# Nanobody variants against a thioredoxin family protein

The target is a thioredoxin family protein from a Bacillota bacterium.

Target sequence: MPHEEARQSDVLTLTTENFDELAVRSPIPVLVEFGAPWCADCRRLDAAVGALAVRYRGTVRFGRVDVEREPKLAVLCGAGGLPSVLLMQKGRMYAHVGGALPLPHYERLLDRLLSGKPAGGRE

Starting nanobody, numbered sequentially along the chain: EVQLVESGGGLVQAGGSLGLSCSASGLSFLFAYNGWYRQAPGKQREFVARITFTETTKYADTVKGRFTISRDNAKNTVYLQMNSLKPEDTAVYYCSSEVGIDEEYWGQGTLVTVSS

Folding the sequences together gives this model.
Amino acid sequence: MPHEEARQSDVLTLTTENFDELAVRSPIPVLVEFGAPWCADCRRLDAAVGALAVRYRGTVRFGRVDVEREPKLAVLCGAGGLPSVLLMQKGRMYAHVGGALPLPHYERLLDRLLSGKPAGGRE
Amino acid sequence: EVQLVESGGGLVQAGGSLGLSCSASGLSFLFAYNGWYRQAPGKQREFVARITFTETTKYADTVKGRFTISRDNAKNTVYLQMNSLKPEDTAVYYCSSEVGIDEEYWGQGTLVTVSS
Repeated sequence: MPHEEARQSDVLTLTTENFDELAVRSPIPVLVEFGAPWCADCRRLDAAVGALAVRYRGTVRFGRVDVEREPKLAVLCGAGGLPSVLLMQKGRMYAHVGGALPLPHYERLLDRLLSGKPAGGRE
Repeated sequence: EVQLVESGGGLVQAGGSLGLSCSASGLSFLFAYNGWYRQAPGKQREFVARITFTETTKYADTVKGRFTISRDNAKNTVYLQMNSLKPEDTAVYYCSSEVGIDEEYWGQGTLVTVSS
């Protein structure tokens, strides 16, 4: 059996219709990527999110919002620039990160979240 | 500590209008489901209106077309605009906030009395 099909839905497509169920009311933490098809920097973040989705499978839910298709959702979540990442836990914002940062940055944030530590702010 | 506080209740003549508000401390409404419930004397608390994070709304049949729920994330406040009020709308109105799957918070209530 193909291994690629066993990994389908590793990164969910999030929309206004499913965001409440899949992200806000998720029983596990959620990382939401905001991007657009025309955004070159978003492609680099897509690769990082894909790697994170494999590493944290079962412990963090991953989703992607296309801001062209879901502009209101992007505004409500505070996604002012692209790309950006929103980490959520228990229906609350844990962290909001602008730009496409290196993979280890997201790993540190996720590890802190899963350890019950605060996001740590800027310092 | 989370605290929800309702305001805007009072006495109003039938056919009139009244606006309720609910503000939170210790809790952001940003991703919350916010609701209004009411309890008339001697009755069970009943659902009035709910608004989700994405502003999808739901209303009890008895208030559809007369009541409007809304929210202002910048003020961390949810509202209930009540128009065409009837004596049967008399009740203590409670604000609620559901956060995630396991947190639920309630205000102390605000009394609305509609006289004929």

All structures and effects described here come from computation, and none from experiment.

## The aromatic residues of CDR1 and their partners

With the starting nanobody as the template, what does F31Y/G100E do?

Prediction: The variant is far less likely to bind, by the model. The template's Phe31, in CDR1, rests against the target's Val24, Cys77, Met88 and Gly91, while its Gly100, in CDR3, only grazes the surface. The variant has no reliable docked position, and either substitution could be responsible.

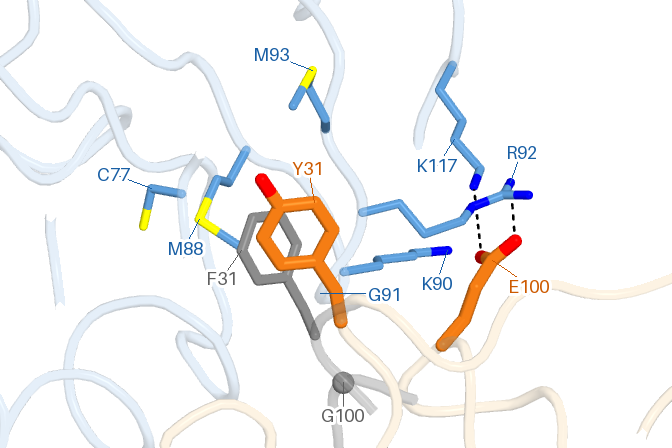
F31Y/G100E near target Cys77, Met88 and Lys90, with old side chains gray, new ones orange and target residues blue. Only one of the repeated predictions is pictured each time, with dashes for its possible hydrogen bonds; the discussion ignores those that don't recur across predictions.

How does F31R fare on its own?

Prediction: It is strongly deleterious. Again the model cannot place the nanobody with confidence. The target patch under Phe31 is largely nonpolar and probably cannot compensate for burying a charge.

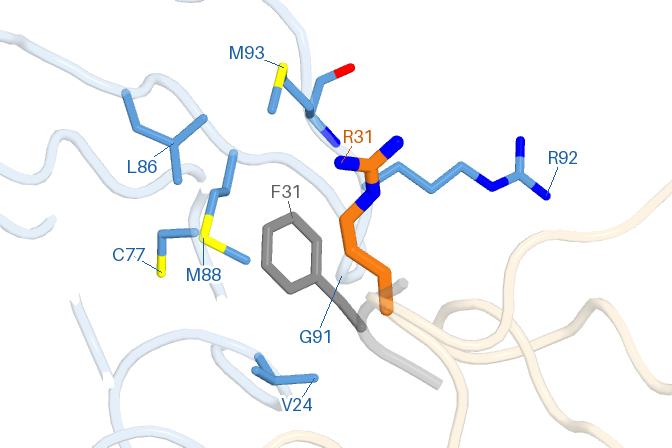
F31R beside target Val24, Cys77 and Met88.

What follows from Y33S/Y105N?

Prediction: The pair is neutral, and the template stays. Binder Tyr33 lies against target Asp20 and Arg25, and Tyr105 in CDR3 brushes target Arg92. Neither replacement keeps a steady contact, while Phe31 trades target Gly91 for Leu86. Neither tyrosine seems essential in this template.

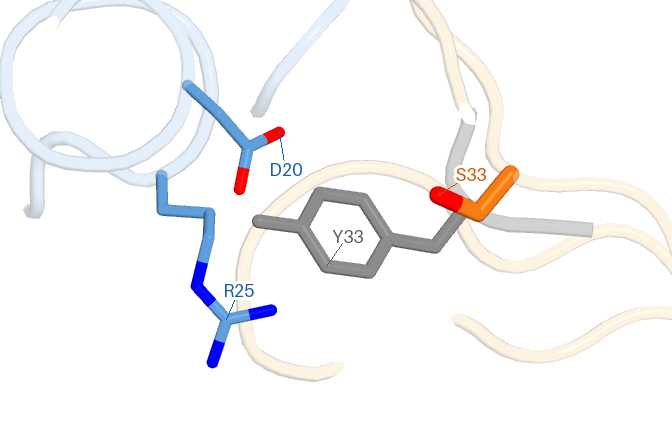
Y33S with target Asp20 and Arg25.

What is the effect of F31W?

Prediction: This variant is superior by the score and becomes the template. Trp31 keeps target Cys77 and Met88 but exchanges Val24 and Gly91 for the strand residues Leu86 and Met93. The larger ring probably covers this hydrophobic patch more fully. CDR2 adjusts too: Thr52 meets target Asp20, the Phe53 backbone hydrogen-bonds to that aspartate, and Thr54 reaches target Phe19.

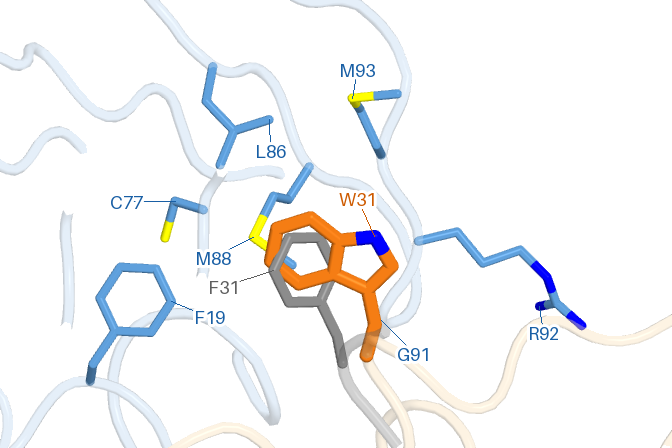
F31W among target Cys77, Leu86, Met88 and Met93.

## The far end of CDR3

How does E103R/Y105W compare with the Trp31 template?

Prediction: It is far inferior by the score. Binder Glu103 forms a salt bridge with target Arg92, which Tyr105 only skims, and neither new residue holds a steady contact. Replacing an attractive charge with a like one is a plausible cause, although the tryptophan may contribute.

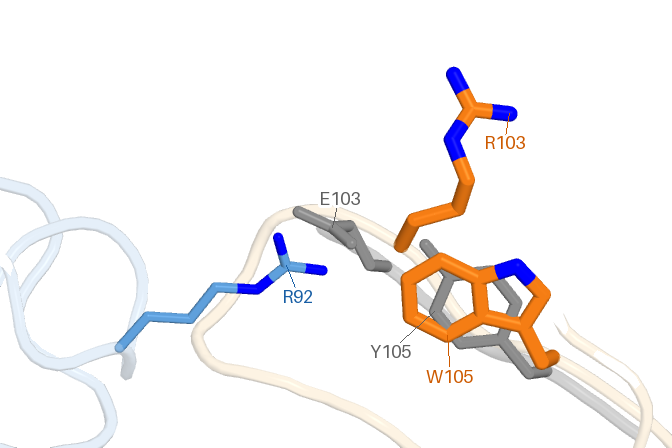
E103R/Y105W near target Arg92.

## CDR2 and the target helices

What happens with T54N?

Prediction: Binding becomes much less likely, by the model. The template's Thr54 contacts target Phe19 and Asp20, hydrogen-bonding to Asp20 through both side chain and backbone. Asn54 merely grazes target Thr16, Lys72 and Leu76, and binder residues 52 and 53 also lose their hydrogen bonds to Asp20. Polarity alone seems insufficient without threonine's particular shape.

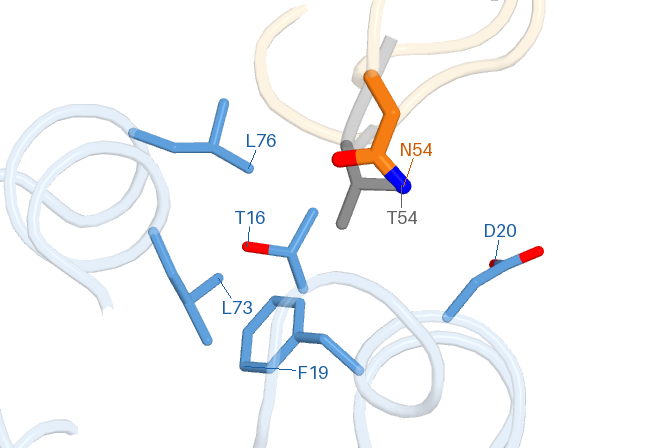
T54N near target Thr16, Phe19 and Asp20.

What does F53L do next door?

Prediction: The substitution is strongly deleterious. Binder Phe53 spans target Phe19, Val24, Leu76 and Cys77. Leucine keeps Phe19 and Leu76 and touches Asp20, but loses Val24, Cys77 and the backbone hydrogen bond to Asp20. Thr52 also lets go of that aspartate. A smaller, branched side chain apparently cannot fill the ring's place between the helices.

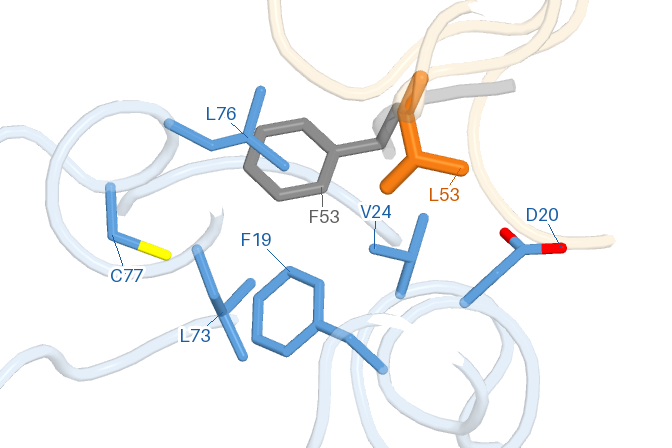
F53L among target Phe19, Val24, Leu76 and Cys77.

## CDR3 and the target's Arg25 and Arg92

How does G100Q affect the design?

Prediction: The variant is inferior by the score. In the template, the Gly100 backbone hydrogen-bonds to target Arg25. Gln100 instead leans on target Lys90, and binder Ile101 loses target Arg25 and Pro27. Glu98 gains a backbone hydrogen bond to Arg25, but adding a side chain at position 100 seems to disturb the loop's fit.

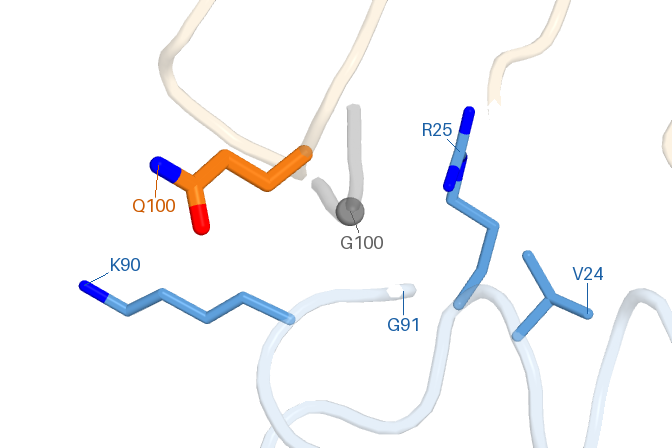
G100Q near target Arg25 and Lys90.

And G100R?

Prediction: This one is far inferior by the score. Residue 100 again loses its hydrogen bond to target Arg25, and now brings a positive charge against target Arg92. Binder Trp31 also loses target Cys77 and Met93. Repulsion probably compounds the cost of replacing glycine.

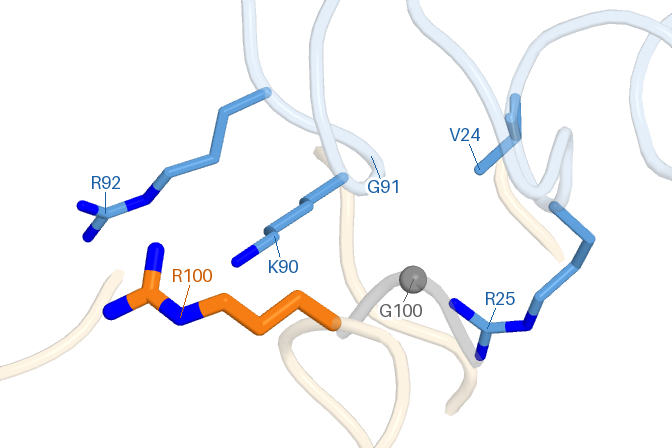
G100R near target Arg25 and Arg92.

What is the outcome of E103S?

Prediction: It is deleterious, so the Trp31 template remains. Binder Ser103 hardly reaches target Arg92, and the salt bridge disappears. With no other contact changes apparent, this suggests that the glutamate's charge and reach are useful.

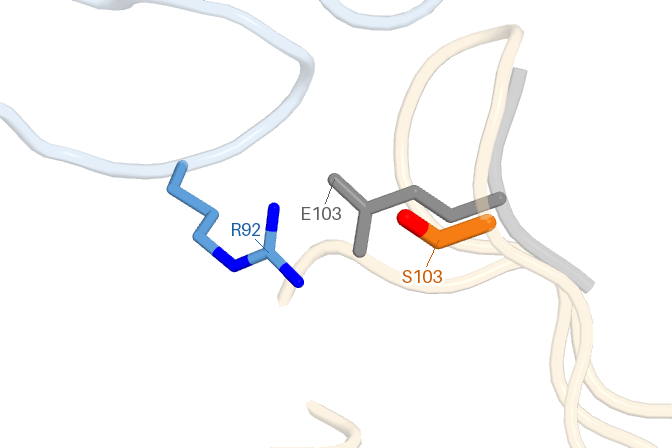
E103S beside target Arg92.

## Around the target's Asp20 and Arg25

What does Y33F/I101V do?

Prediction: The pair is beneficial, and this variant becomes the template. Binder Phe33 gives up tyrosine's hydrogen bond to the target Asp20 backbone, keeps its packing against Asp20 and Arg25, and adds Val24. In CDR3, Val101 retains target Arg25 but loses Pro27. Closer nonpolar packing by the ring may help, but neither substitution is tested alone.

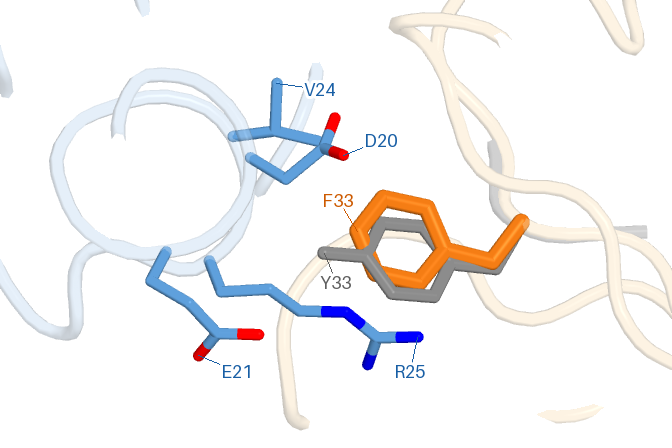
Y33F with target Asp20, Val24 and Arg25.

How does T54L fare in the new template?

Prediction: It is much less likely to bind, by the model. Binder Leu54 has no hydroxyl and leaves target Asp20, lying against Thr16 and Leu76 with a backbone hydrogen bond to Lys72. Binder Thr52 loses Asp20 as well. As with asparagine, the CDR2 hydrogen-bond network seems to depend on threonine.

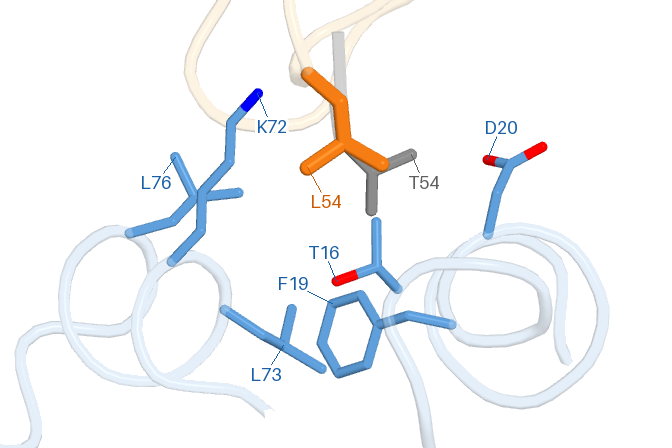
T54L near target Thr16, Asp20, Lys72 and Leu76.

What results from F33D/E55M?

Prediction: The combination is strongly deleterious. No dependable complex emerges. Aspartate replaces the binder's ring with a negative charge near target Asp20, while methionine in CDR2 cannot make Glu55's salt bridge to target Lys72. Either change, or both, could explain the result.

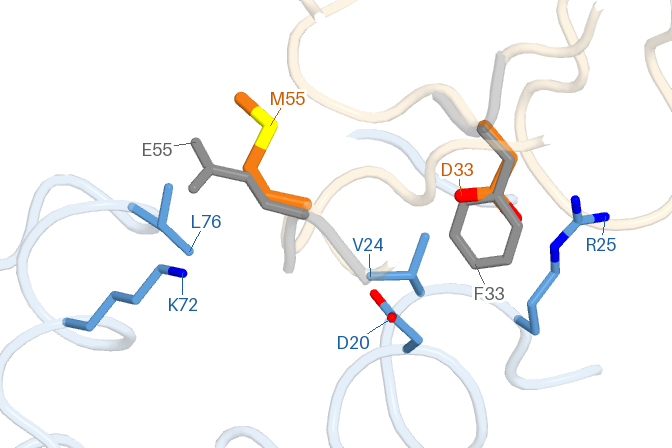
F33D/E55M laid onto the template's pose, near target Asp20, Arg25 and Lys72.

## The target strand around Met88 and Arg92

What is the effect of W31F/V99Y?

Prediction: By the score, the variant is about level with the template, which is retained. Binder Phe31 keeps target Leu86, Met88 and Met93 but loses Cys77. In CDR3, Tyr99 rests on target Arg92 just as valine does. The tyrosine may offset the smaller ring, or tryptophan may matter less in this background.

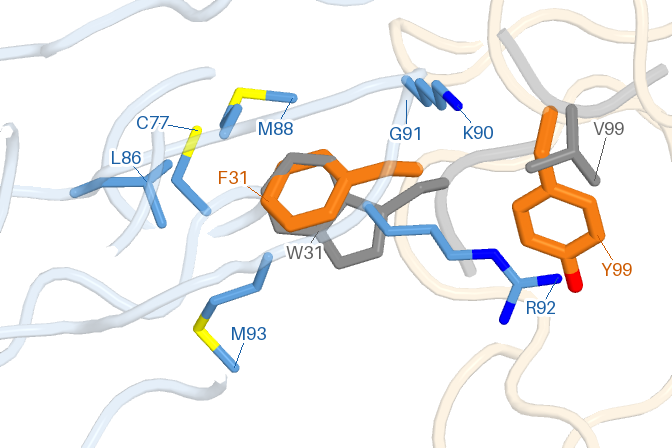
W31F/V99Y near target Leu86, Met88, Arg92 and Met93.

## The target helix carrying Asp20

How does F33Y/G100A compare?

Prediction: It is far inferior by the score. Binder Tyr33 regains its hydrogen bond to the target Asp20 backbone but loses Val24. Ala100 lacks glycine's bond to target Arg25, and its neighbours Val99 and Val101 lose target Arg92 and Arg25, respectively. The other position 100 variants make alanine a suspect, though its effect is not isolated.

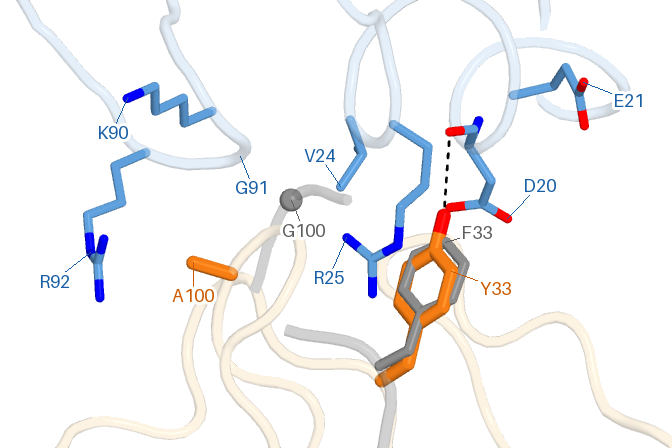
F33Y/G100A near target Asp20, Val24, Arg25 and Lys90.

What does T54R do?

Prediction: The variant is far less likely to bind, by the model. The template's Thr54 hydrogen-bonds to target Asp20, whereas the arginine variant has no trustworthy placement. An opposite charge might seem to suit aspartate, but the long side chain probably cannot reproduce threonine's close fit.

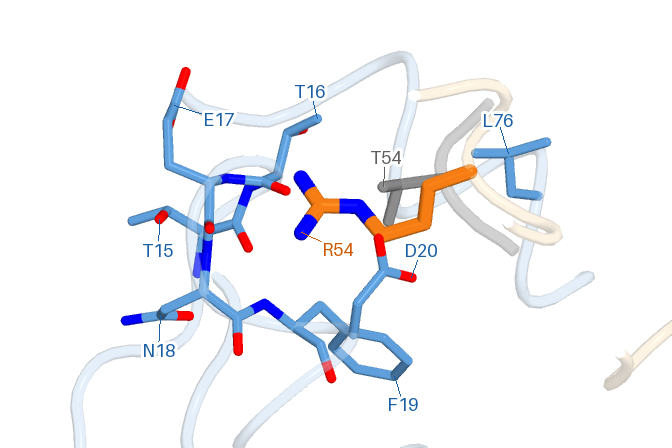
T54R laid onto the template's pose, near target Thr16, Phe19 and Asp20.

## What this target wants from a binder

The best design carries F31W/Y33F/I101V. It is far superior to the starting nanobody by the score, and its interface is modelled with confidence.

Final sequence: EVQLVESGGGLVQAGGSLGLSCSASGLSFLWAFNGWYRQAPGKQREFVARITFTETTKYADTVKGRFTISRDNAKNTVYLQMNSLKPEDTAVYYCSSEVGVDEEYWGQGTLVTVSS

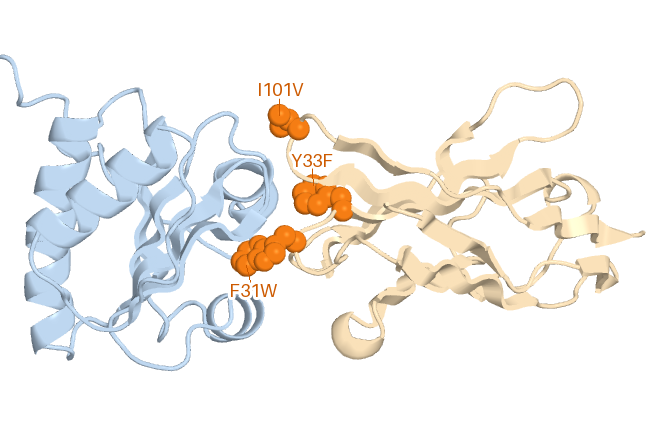
The final complex, with the target pale blue, the binder pale orange and the side chains that differ from the start as orange spheres.

The predictions favor aromatic rings on the target's hydrophobic surface. Binder Trp31 covers target Cys77, Leu86, Met88 and Met93, with phenylalanine tolerated alongside Tyr99. Binder Phe53 spans target Phe19, Val24, Leu76 and Cys77. Phe33 and Val101 are favored as a pair, both resting on target Arg25.

They also favor precise polar contacts. Binder Thr52, Thr54 and the Phe53 backbone hydrogen-bond to target Asp20, and the Gly100 backbone to target Arg25. Binder Glu55, Glu98 and Glu103 pair with target Lys72, Arg25 and Arg92, respectively, although only Glu103 is tested alone.

In the binder, the predictions argue against arginine at position 31, leucine at 53, replacing Thr54 or Gly100, removing the negative charge at 103, and placing a positive charge near the target's Arg92.